Reshaping a nanobody against a Shewanella colwelliana protease

A histidine sits on a strand of this protease from Shewanella colwelliana, its ring offering both a flat face for packing and nitrogens for hydrogen bonds. The nanobody studied here was modelled against that strand and its surroundings. All structures and binding outcomes described here were computed rather than measured.

Target sequence: MQRPTCQLAANSLGHLTFTLDNQTEQIWSLLTWQTPFDAWFSEFITIRHQQTNQKITYQGALAKRAAINADDYLTLPAHSRHVIQLDLSQVYNLSEGHYDVSLISLRLLPHNADLSQPSQEDNFIFVDCPSTQMNIVK

Starting nanobody: QVQLQESGGGLVQAGGSLRLSCAASGTTRSIKILGWYRQAPGKERELVAGISNIGIEVYADSVKSRFTISRDNAKNTVYLQMNSLKPEDTAVYYCAAFKSLTFEVDYWGQGTQVTVSS

A model of the two together, with the target as the first chain:
């Protein structure tokens, strides 16, 4: 099954661009929790200093969430691109340096899923974004 | 209730640009996405672009890189900047408002004609 793909890019000011491409003929649904589309209510990114391998501490909110419901999904129409840009410096203290940035897996459902059903969590299709490098310049 | 008013349509030569505006009024707090659909004669309405209240931008593949959506939160207005226009962009453009992220349109504007001549 062809599935959506994603990309990460980061600039020297700590702006992260997340792109989710649905190049398929099908509608997909993305659970927005713990993705860039629901920032900053969770830690969904790992930032590591390349030379020391130190993880940079997340300083944002950590929302508690009950059960997933239909309103927590974003529809991805066929042949569409969704984009968001985030400022990582809002929730990370980033000194000048070279970093690896990685994202946790995205959780998707195909178009025939009944989003009102709680058993949908067992039906997630996971999509990983390639990690990216971020070179902070002050 | 939400009212949507489009402006900025018209006639333009291929390769040209237009900027559409859509002003939302009424009970707009429930709106999560404002965007644009278009309908060419004999075709179904199709998504063009949308922007969420938190800055998610969505584009149909047919218009990516040529069209840019933006919003002015102070005016409850969304703009569609259309560059490098082609004759196949000719359509009635409708502003659309969504109360959810499921892309089921809750409110439609009246539409504005865009005609691109070769």
């Amino acid at each position: 099954m062809q599935r959506p793909t994603c990309q990460l890019a980061a600039n020297s000011l700590g702006h992260l661009t997340f792109t989710l491409d649905n190049q398929t003929e099908q509608i997909w649904s993305l659970l927005t929790w713990q993705t860039p589309f629901d920032a900053w209510f969770s830690e969904f990114i790992t930032i590591r200093h390349q030379q020391t391998n130190q993880k940079i501490t997340y300083q944002g909110a950590l929302a508690k969430r009950a059960a997933i419901n239909a309103d927590d999904y974003l529809t991805l129409p066929a042949h569409s691109r969704h984009v968001i840009q985030l400022d990582l410096s809002q929730v990370y203290n980033l000194s000048e340096g070279h970093y690896d940035v990685s994202l946790i897996s995205l959780r998707l459902l195909p178009h025939n899923a009944d989003l009102s059903q709680p058993s949908q969590e067992d039906n997630f299709i996971f999509v990983d974004c390639p990690s990216t490098q971020m070179n902070i310049v002050k | 209730q939400v009212q949507l008013q489009e402006s900025g349509g018209g006639l333009v030569q291929a390769g040209g640009s237009l900027r559409l505006s859509c002003a939302a009024s009424g009970t707009t707090r429930s709106i999560k996405i404002l965007g644009w659909y278009r309908q060419a004669p004999g075709k179904e309405r199709e998504l063009v672009a949308g922007i969420s209240n938190i800055g998610i931008e969505v584009y149909a593949d047919s218009v990516k890189s040529r069209f840019t959506i933006s919003r002015d939160n102070a005016k409850n207005t969304v703009y569609l900047q259309m560059n490098s226009l082609k004759p196949e962009d000719t359509a009635v453009y409708y502003c659309a408002a969504f109360k959810s992220l499921t892309f089921e349109v809750d409110y439609w504007g009246q539409g504005t004609q865009v005609t691109v001549s070769s």

Residues are numbered sequentially along each chain, not by an antibody scheme. In the starting model, the nanobody's CDR2 paired backbone to backbone with the target strand at Arg81 and Val83, on either side of the histidine, His82. CDR3 lay along target residues Tyr73 to Pro77. Each variant carried replacements in the nanobody and was compared with its parent, the best design up to that point.

The first variant, Thr102→Gln, changed a CDR3 residue whose backbone hydrogen-bonded to target Thr75. It was predicted to leave binding about the same and was not kept. Glutamine added hydrogen bonds to the target backbone at Ala70 and Tyr73, but neighbouring nanobody Leu101 lost a bond to Thr75, perhaps offsetting the gain.

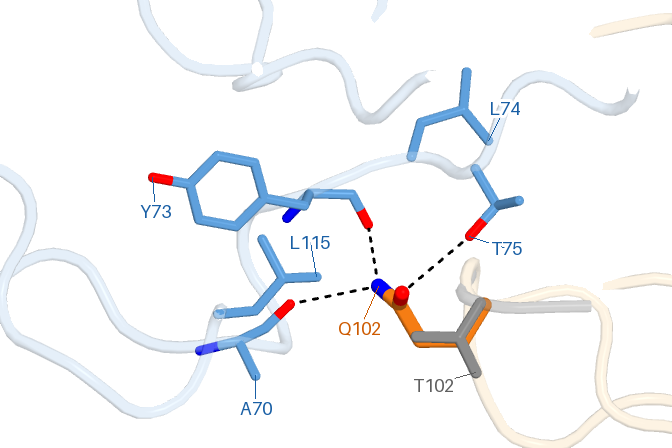
Thr102→Gln near target Ala70, Tyr73 and Thr75, with the old side chain gray, the new one orange and target residues blue. Dashes in these pictures mark polar contacts in a single prediction; the text goes by what most predictions agree on, which may be fewer bonds.

In CDR2, Ile56→Ser replaced a side chain resting against target Phe37 and His82. The replacement was predicted to weaken binding. Serine touched Phe37 and Ile84 but no longer His82, suggesting that it was too short to cover this patch.

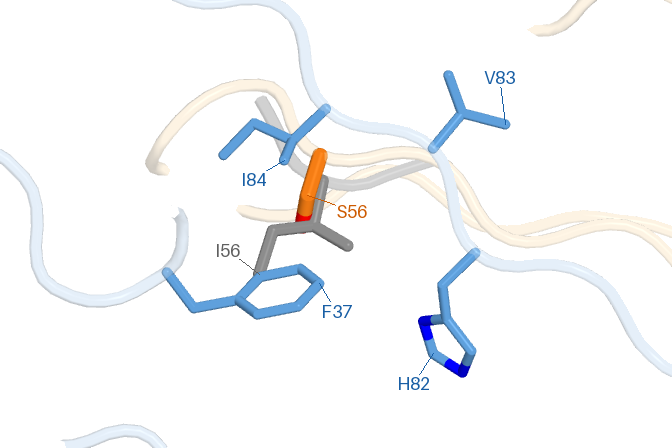
Ile56→Ser beside target Phe37, His82 and Ile84.

Leu101→Tyr altered a CDR3 residue that lay against target Tyr73 and Leu74 and hydrogen-bonded to Thr75. This was predicted to be harmful. Tyrosine kept Leu74 and the backbone pairing with Thr75, but lost Tyr73 and a further bond to Thr75. Its rigid ring may have fitted less well than leucine.

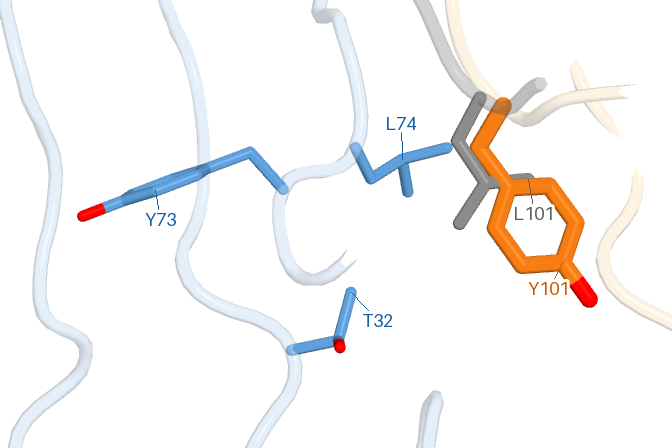
Leu101→Tyr near target Thr32, Tyr73 and Leu74.

The next variant combined Thr28→Ile, Ile54→Val, Ile56→Ala and Glu104→Asp. Ile56 contacted target Phe37 and His82, Ile54 grazed Phe37 and Ile84, and the others made no lasting contact. Binding was predicted to weaken. Like serine, Ala56 exchanged His82 for Ile84, a plausible cause, though not an isolated one.

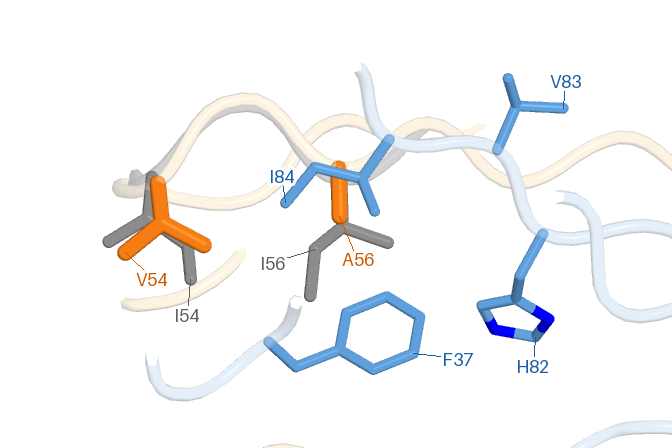
Ile56→Ala and Ile54→Val with target Phe37, His82 and Ile84.

Ile54→Leu, Tyr59→His, Leu101→Ile and Thr102→Lys came together. Tyr59 had paired with the backbone of target Arg81, while Leu101 and Thr102 held Thr75. The set was predicted to be very harmful. No reliable binding geometry emerged, so contacts could not explain the loss.

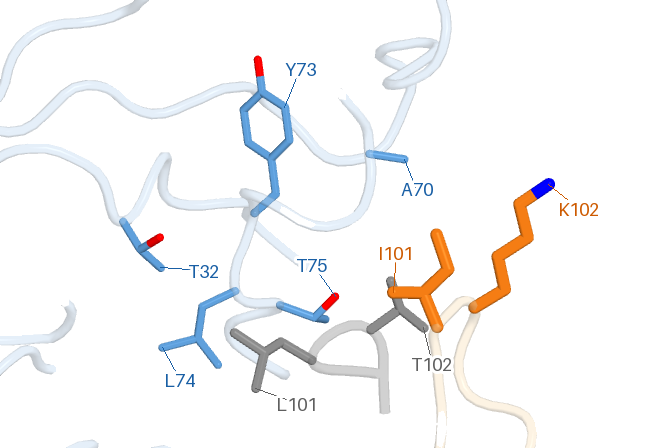
Leu101→Ile and Thr102→Lys, laid onto the parent's pose, near target Tyr73, Leu74 and Thr75.

Another variant joined Ser30→Gly and Asn53→Ser, at positions without steady contacts, to Ile56→Ser and Phe103→Leu. Ile56 had covered target Phe37 and His82, and Phe103 in CDR3 had met Thr75 and Pro77. Predicted binding weakened greatly, and the nanobody could not be placed with confidence. Ser56 had been unfavorable alone, but the share of each replacement remained unknown.

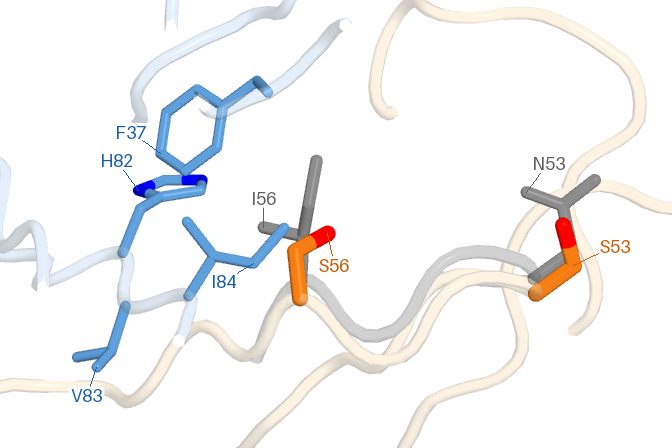
Ile56→Ser and Asn53→Ser, laid onto the parent's pose, near target Phe37 and His82.

Ile54→Thr put a polar group where CDR2 only brushed target Phe37 and Ile84. It was predicted to be harmless, without displacing the parent. Threonine still skimmed Ile84, and such a marginal contact probably left little to lose.

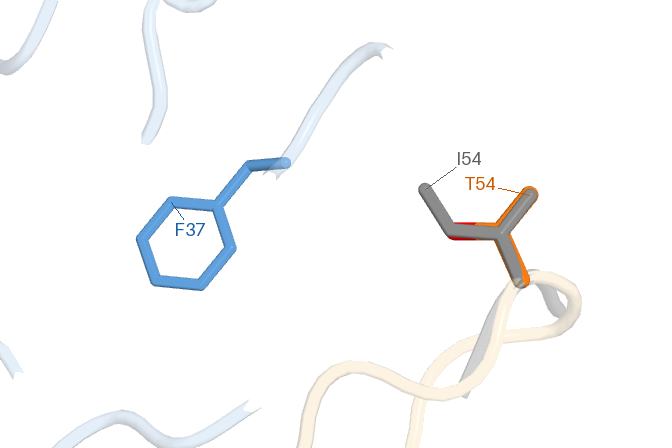
Ile54→Thr near target Phe37.

Gly55→Leu, Ile56→Ala, Val58→Leu and Tyr59→Gln rewrote the CDR2 stretch running along target Arg81 to Ile84, where both Ile56 and Val58 touched His82. Together they were predicted to weaken binding severely. The modelled complex was too uncertain to show whether strand pairing, packing or something else was responsible.

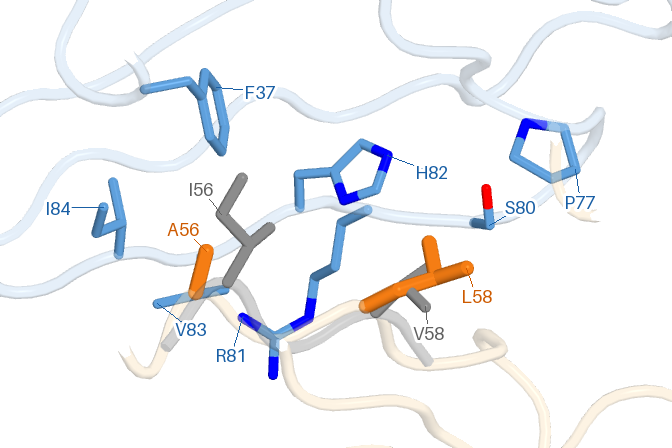
Ile56→Ala and Val58→Leu with target Phe37, Pro77 and His82.

Ile56→His brought a ring to the position facing target Phe37 and His82. It was predicted to be helpful, and this variant became the parent. Histidine retained both contacts, reached target Leu74 and hydrogen-bonded to His82, while nanobody Ile54 settled against Phe37 and Ile84. The fuller packing apparently outweighed lost CDR3 hydrogen bonds to target Thr75 and the approach of nanobody Asp61 to the similarly charged target Asp21.

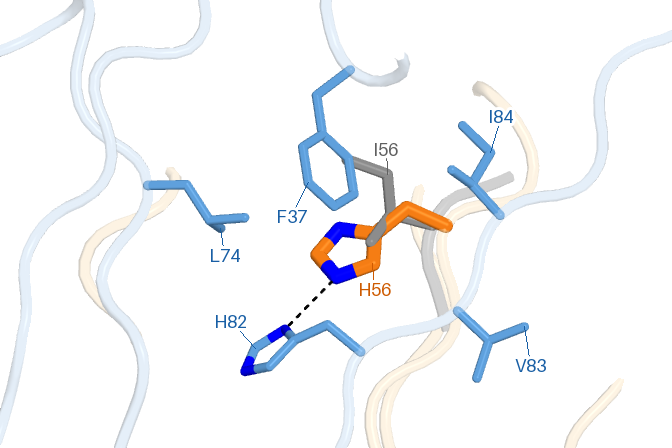
Ile56→His among target Phe37, Leu74 and His82.

Phe98→Met changed a CDR3 residue with no stable contact with the target. The replacement was predicted to strengthen binding and was carried forward. Methionine made no stable contact either, so the interface offered no explanation, although an effect on loop shape was possible.

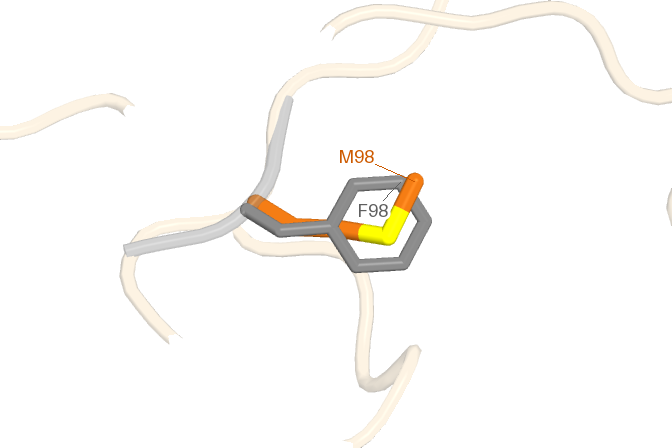
Phe98→Met, with no target residue close enough to be drawn.

Ile54→Val shortened a side chain that now leaned on target Phe37 and Ile84. Predicted binding hardly changed, and the parent stayed. Valine only grazed Ile84, which suggested that this packing contributed little.

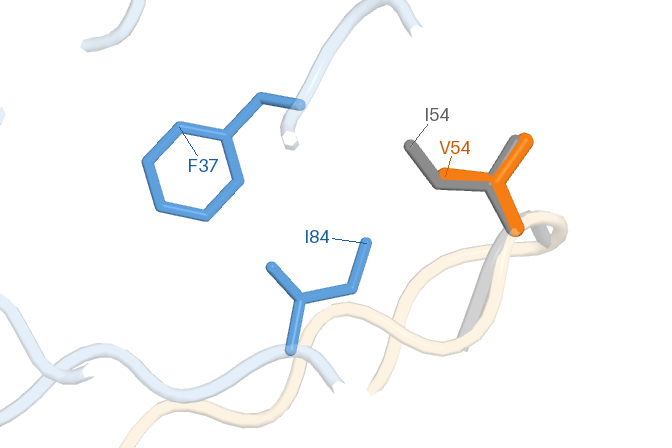
Ile54→Val beside target Phe37 and Ile84.

Ile54→Leu, His56→Met, Glu57→Leu and Tyr59→Trp were then combined. The first two positions covered the target patch around Phe37, while the others paired with the backbone of Val83 and Arg81. The combination was predicted to be harmful. The pairing survived and Trp59 added packing against Arg81 and Val83, but Leu54 made only glancing contact, and target His82 lost its hydrogen bond to position 56 and a contact with nanobody Phe103. No single replacement could be blamed.

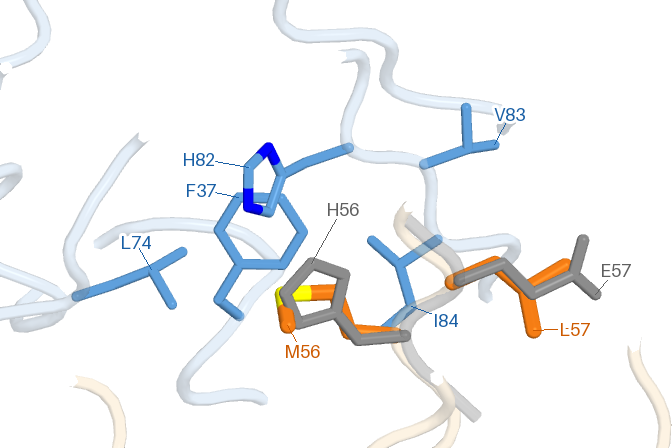
His56→Met and Glu57→Leu with target Phe37, Leu74, His82 and Val83.

His56→Met alone removed the ring that touched target Phe37 and Leu74 and hydrogen-bonded to His82. This was predicted to be harmless, though it was not adopted. Methionine reached the same residues without the hydrogen bond, while nanobody Phe103 again left His82. Reach therefore seemed more important at position 56 than that bond.

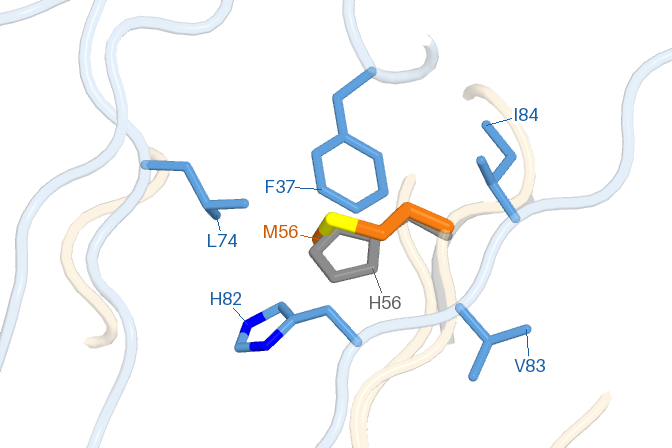
His56→Met among target Phe37, Leu74 and His82.

A further variant carried Asn53→Arg, Ile54→Val, His56→Met and Phe103→Tyr. Asn53 had no steady partner, Ile54 and His56 covered the target's Phe37 patch, and Phe103 met Thr75, Pro77 and His82. The set was predicted to strengthen binding and became the parent. Arg53 made no steady contact, Val54 moved to target Ala39, and Met56 preserved the histidine's packing. Tyr103 added contact with target Leu74 and a hydrogen bond to His82. Since Val54 and Met56 had each been neutral, the tyrosine was a plausible contributor, but it was never tested alone.

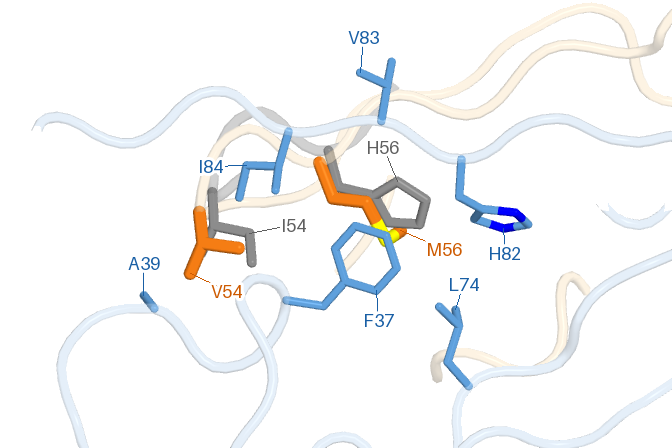
His56→Met and Ile54→Val with target Phe37, Ala39, Leu74 and His82.

Val54→Ile restored the original residue where valine touched target Ala39. The change was predicted to be neutral, so valine remained. Isoleucine returned to target Phe37 and Ile84, apparently an even exchange.

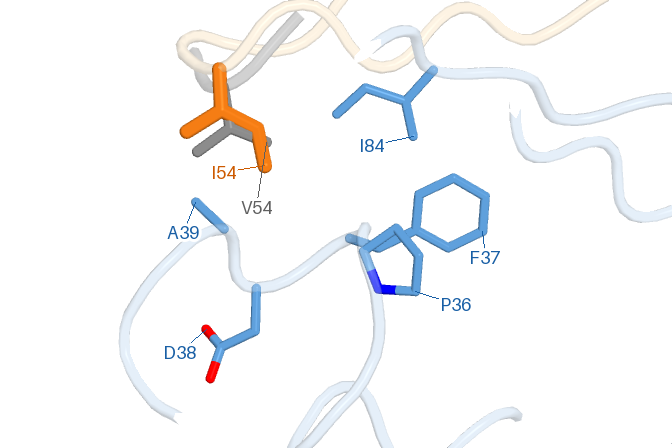
Val54→Ile near target Phe37, Ala39 and Ile84.

Ser30→Gly and Ser52→Thr, at positions lacking steady contacts, accompanied Met56→Ser and Tyr103→Phe, where both old residues touched target Leu74 and His82. This variant was predicted to weaken binding. Ser56 touched only Phe37 and Ile84, Phe103 lacked the Leu74 contact and the His82 hydrogen bond, and nanobody Val54 left Ala39. Thinner coverage of Leu74 and His82 was a likely cause, though the replacements were not separated.

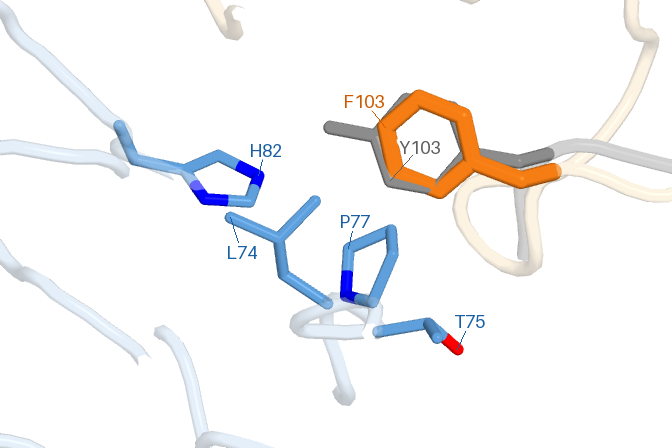
Tyr103→Phe beside target Leu74, Thr75, Pro77 and His82.

The best design overall carried Asn53→Arg, Ile54→Val, Ile56→Met, Phe98→Met and Phe103→Tyr, and was predicted to bind far more strongly than the starting nanobody.

Final nanobody: QVQLQESGGGLVQAGGSLRLSCAASGTTRSIKILGWYRQAPGKERELVAGISRVGMEVYADSVKSRFTISRDNAKNTVYLQMNSLKPEDTAVYYCAAMKSLTYEVDYWGQGTQVTVSS

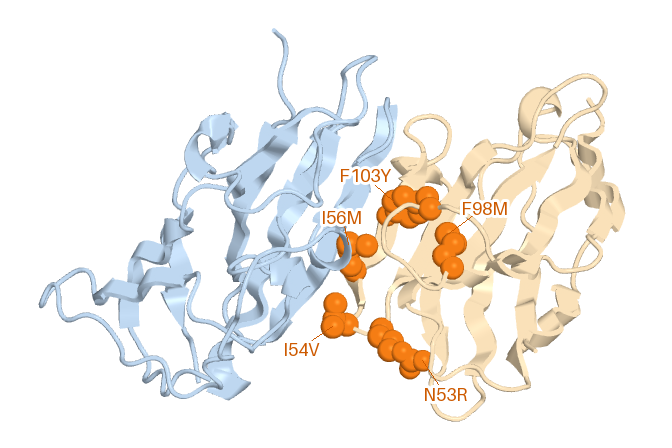
The final complex, with the target pale blue, the nanobody pale orange and side chains that differ from the start as orange spheres.

The predictions favored a binder that paired its backbone with the target's, through Glu57, Tyr59 and Asp61 to target Val83, Arg81 and His79, and through Leu101 to target Thr75. On that foundation, they favored surrounding target His82. Binder position 56 did best with histidine or methionine, which spanned target Phe37, Leu74 and His82. Binder Val58 also met His82, and the best design placed tyrosine at 103, where it could both pack and hydrogen-bond. Leucine was preferred over tyrosine at 101, and methionine over phenylalanine at 98, for reasons the contacts did not reveal in the latter case. Position 54 tolerated isoleucine, valine or threonine, and extra hydrogen bonds from 102 brought no predicted gain. The predictions argued against small residues at 56, and every combination that replaced Tyr59 fared worse, although that position was never changed alone.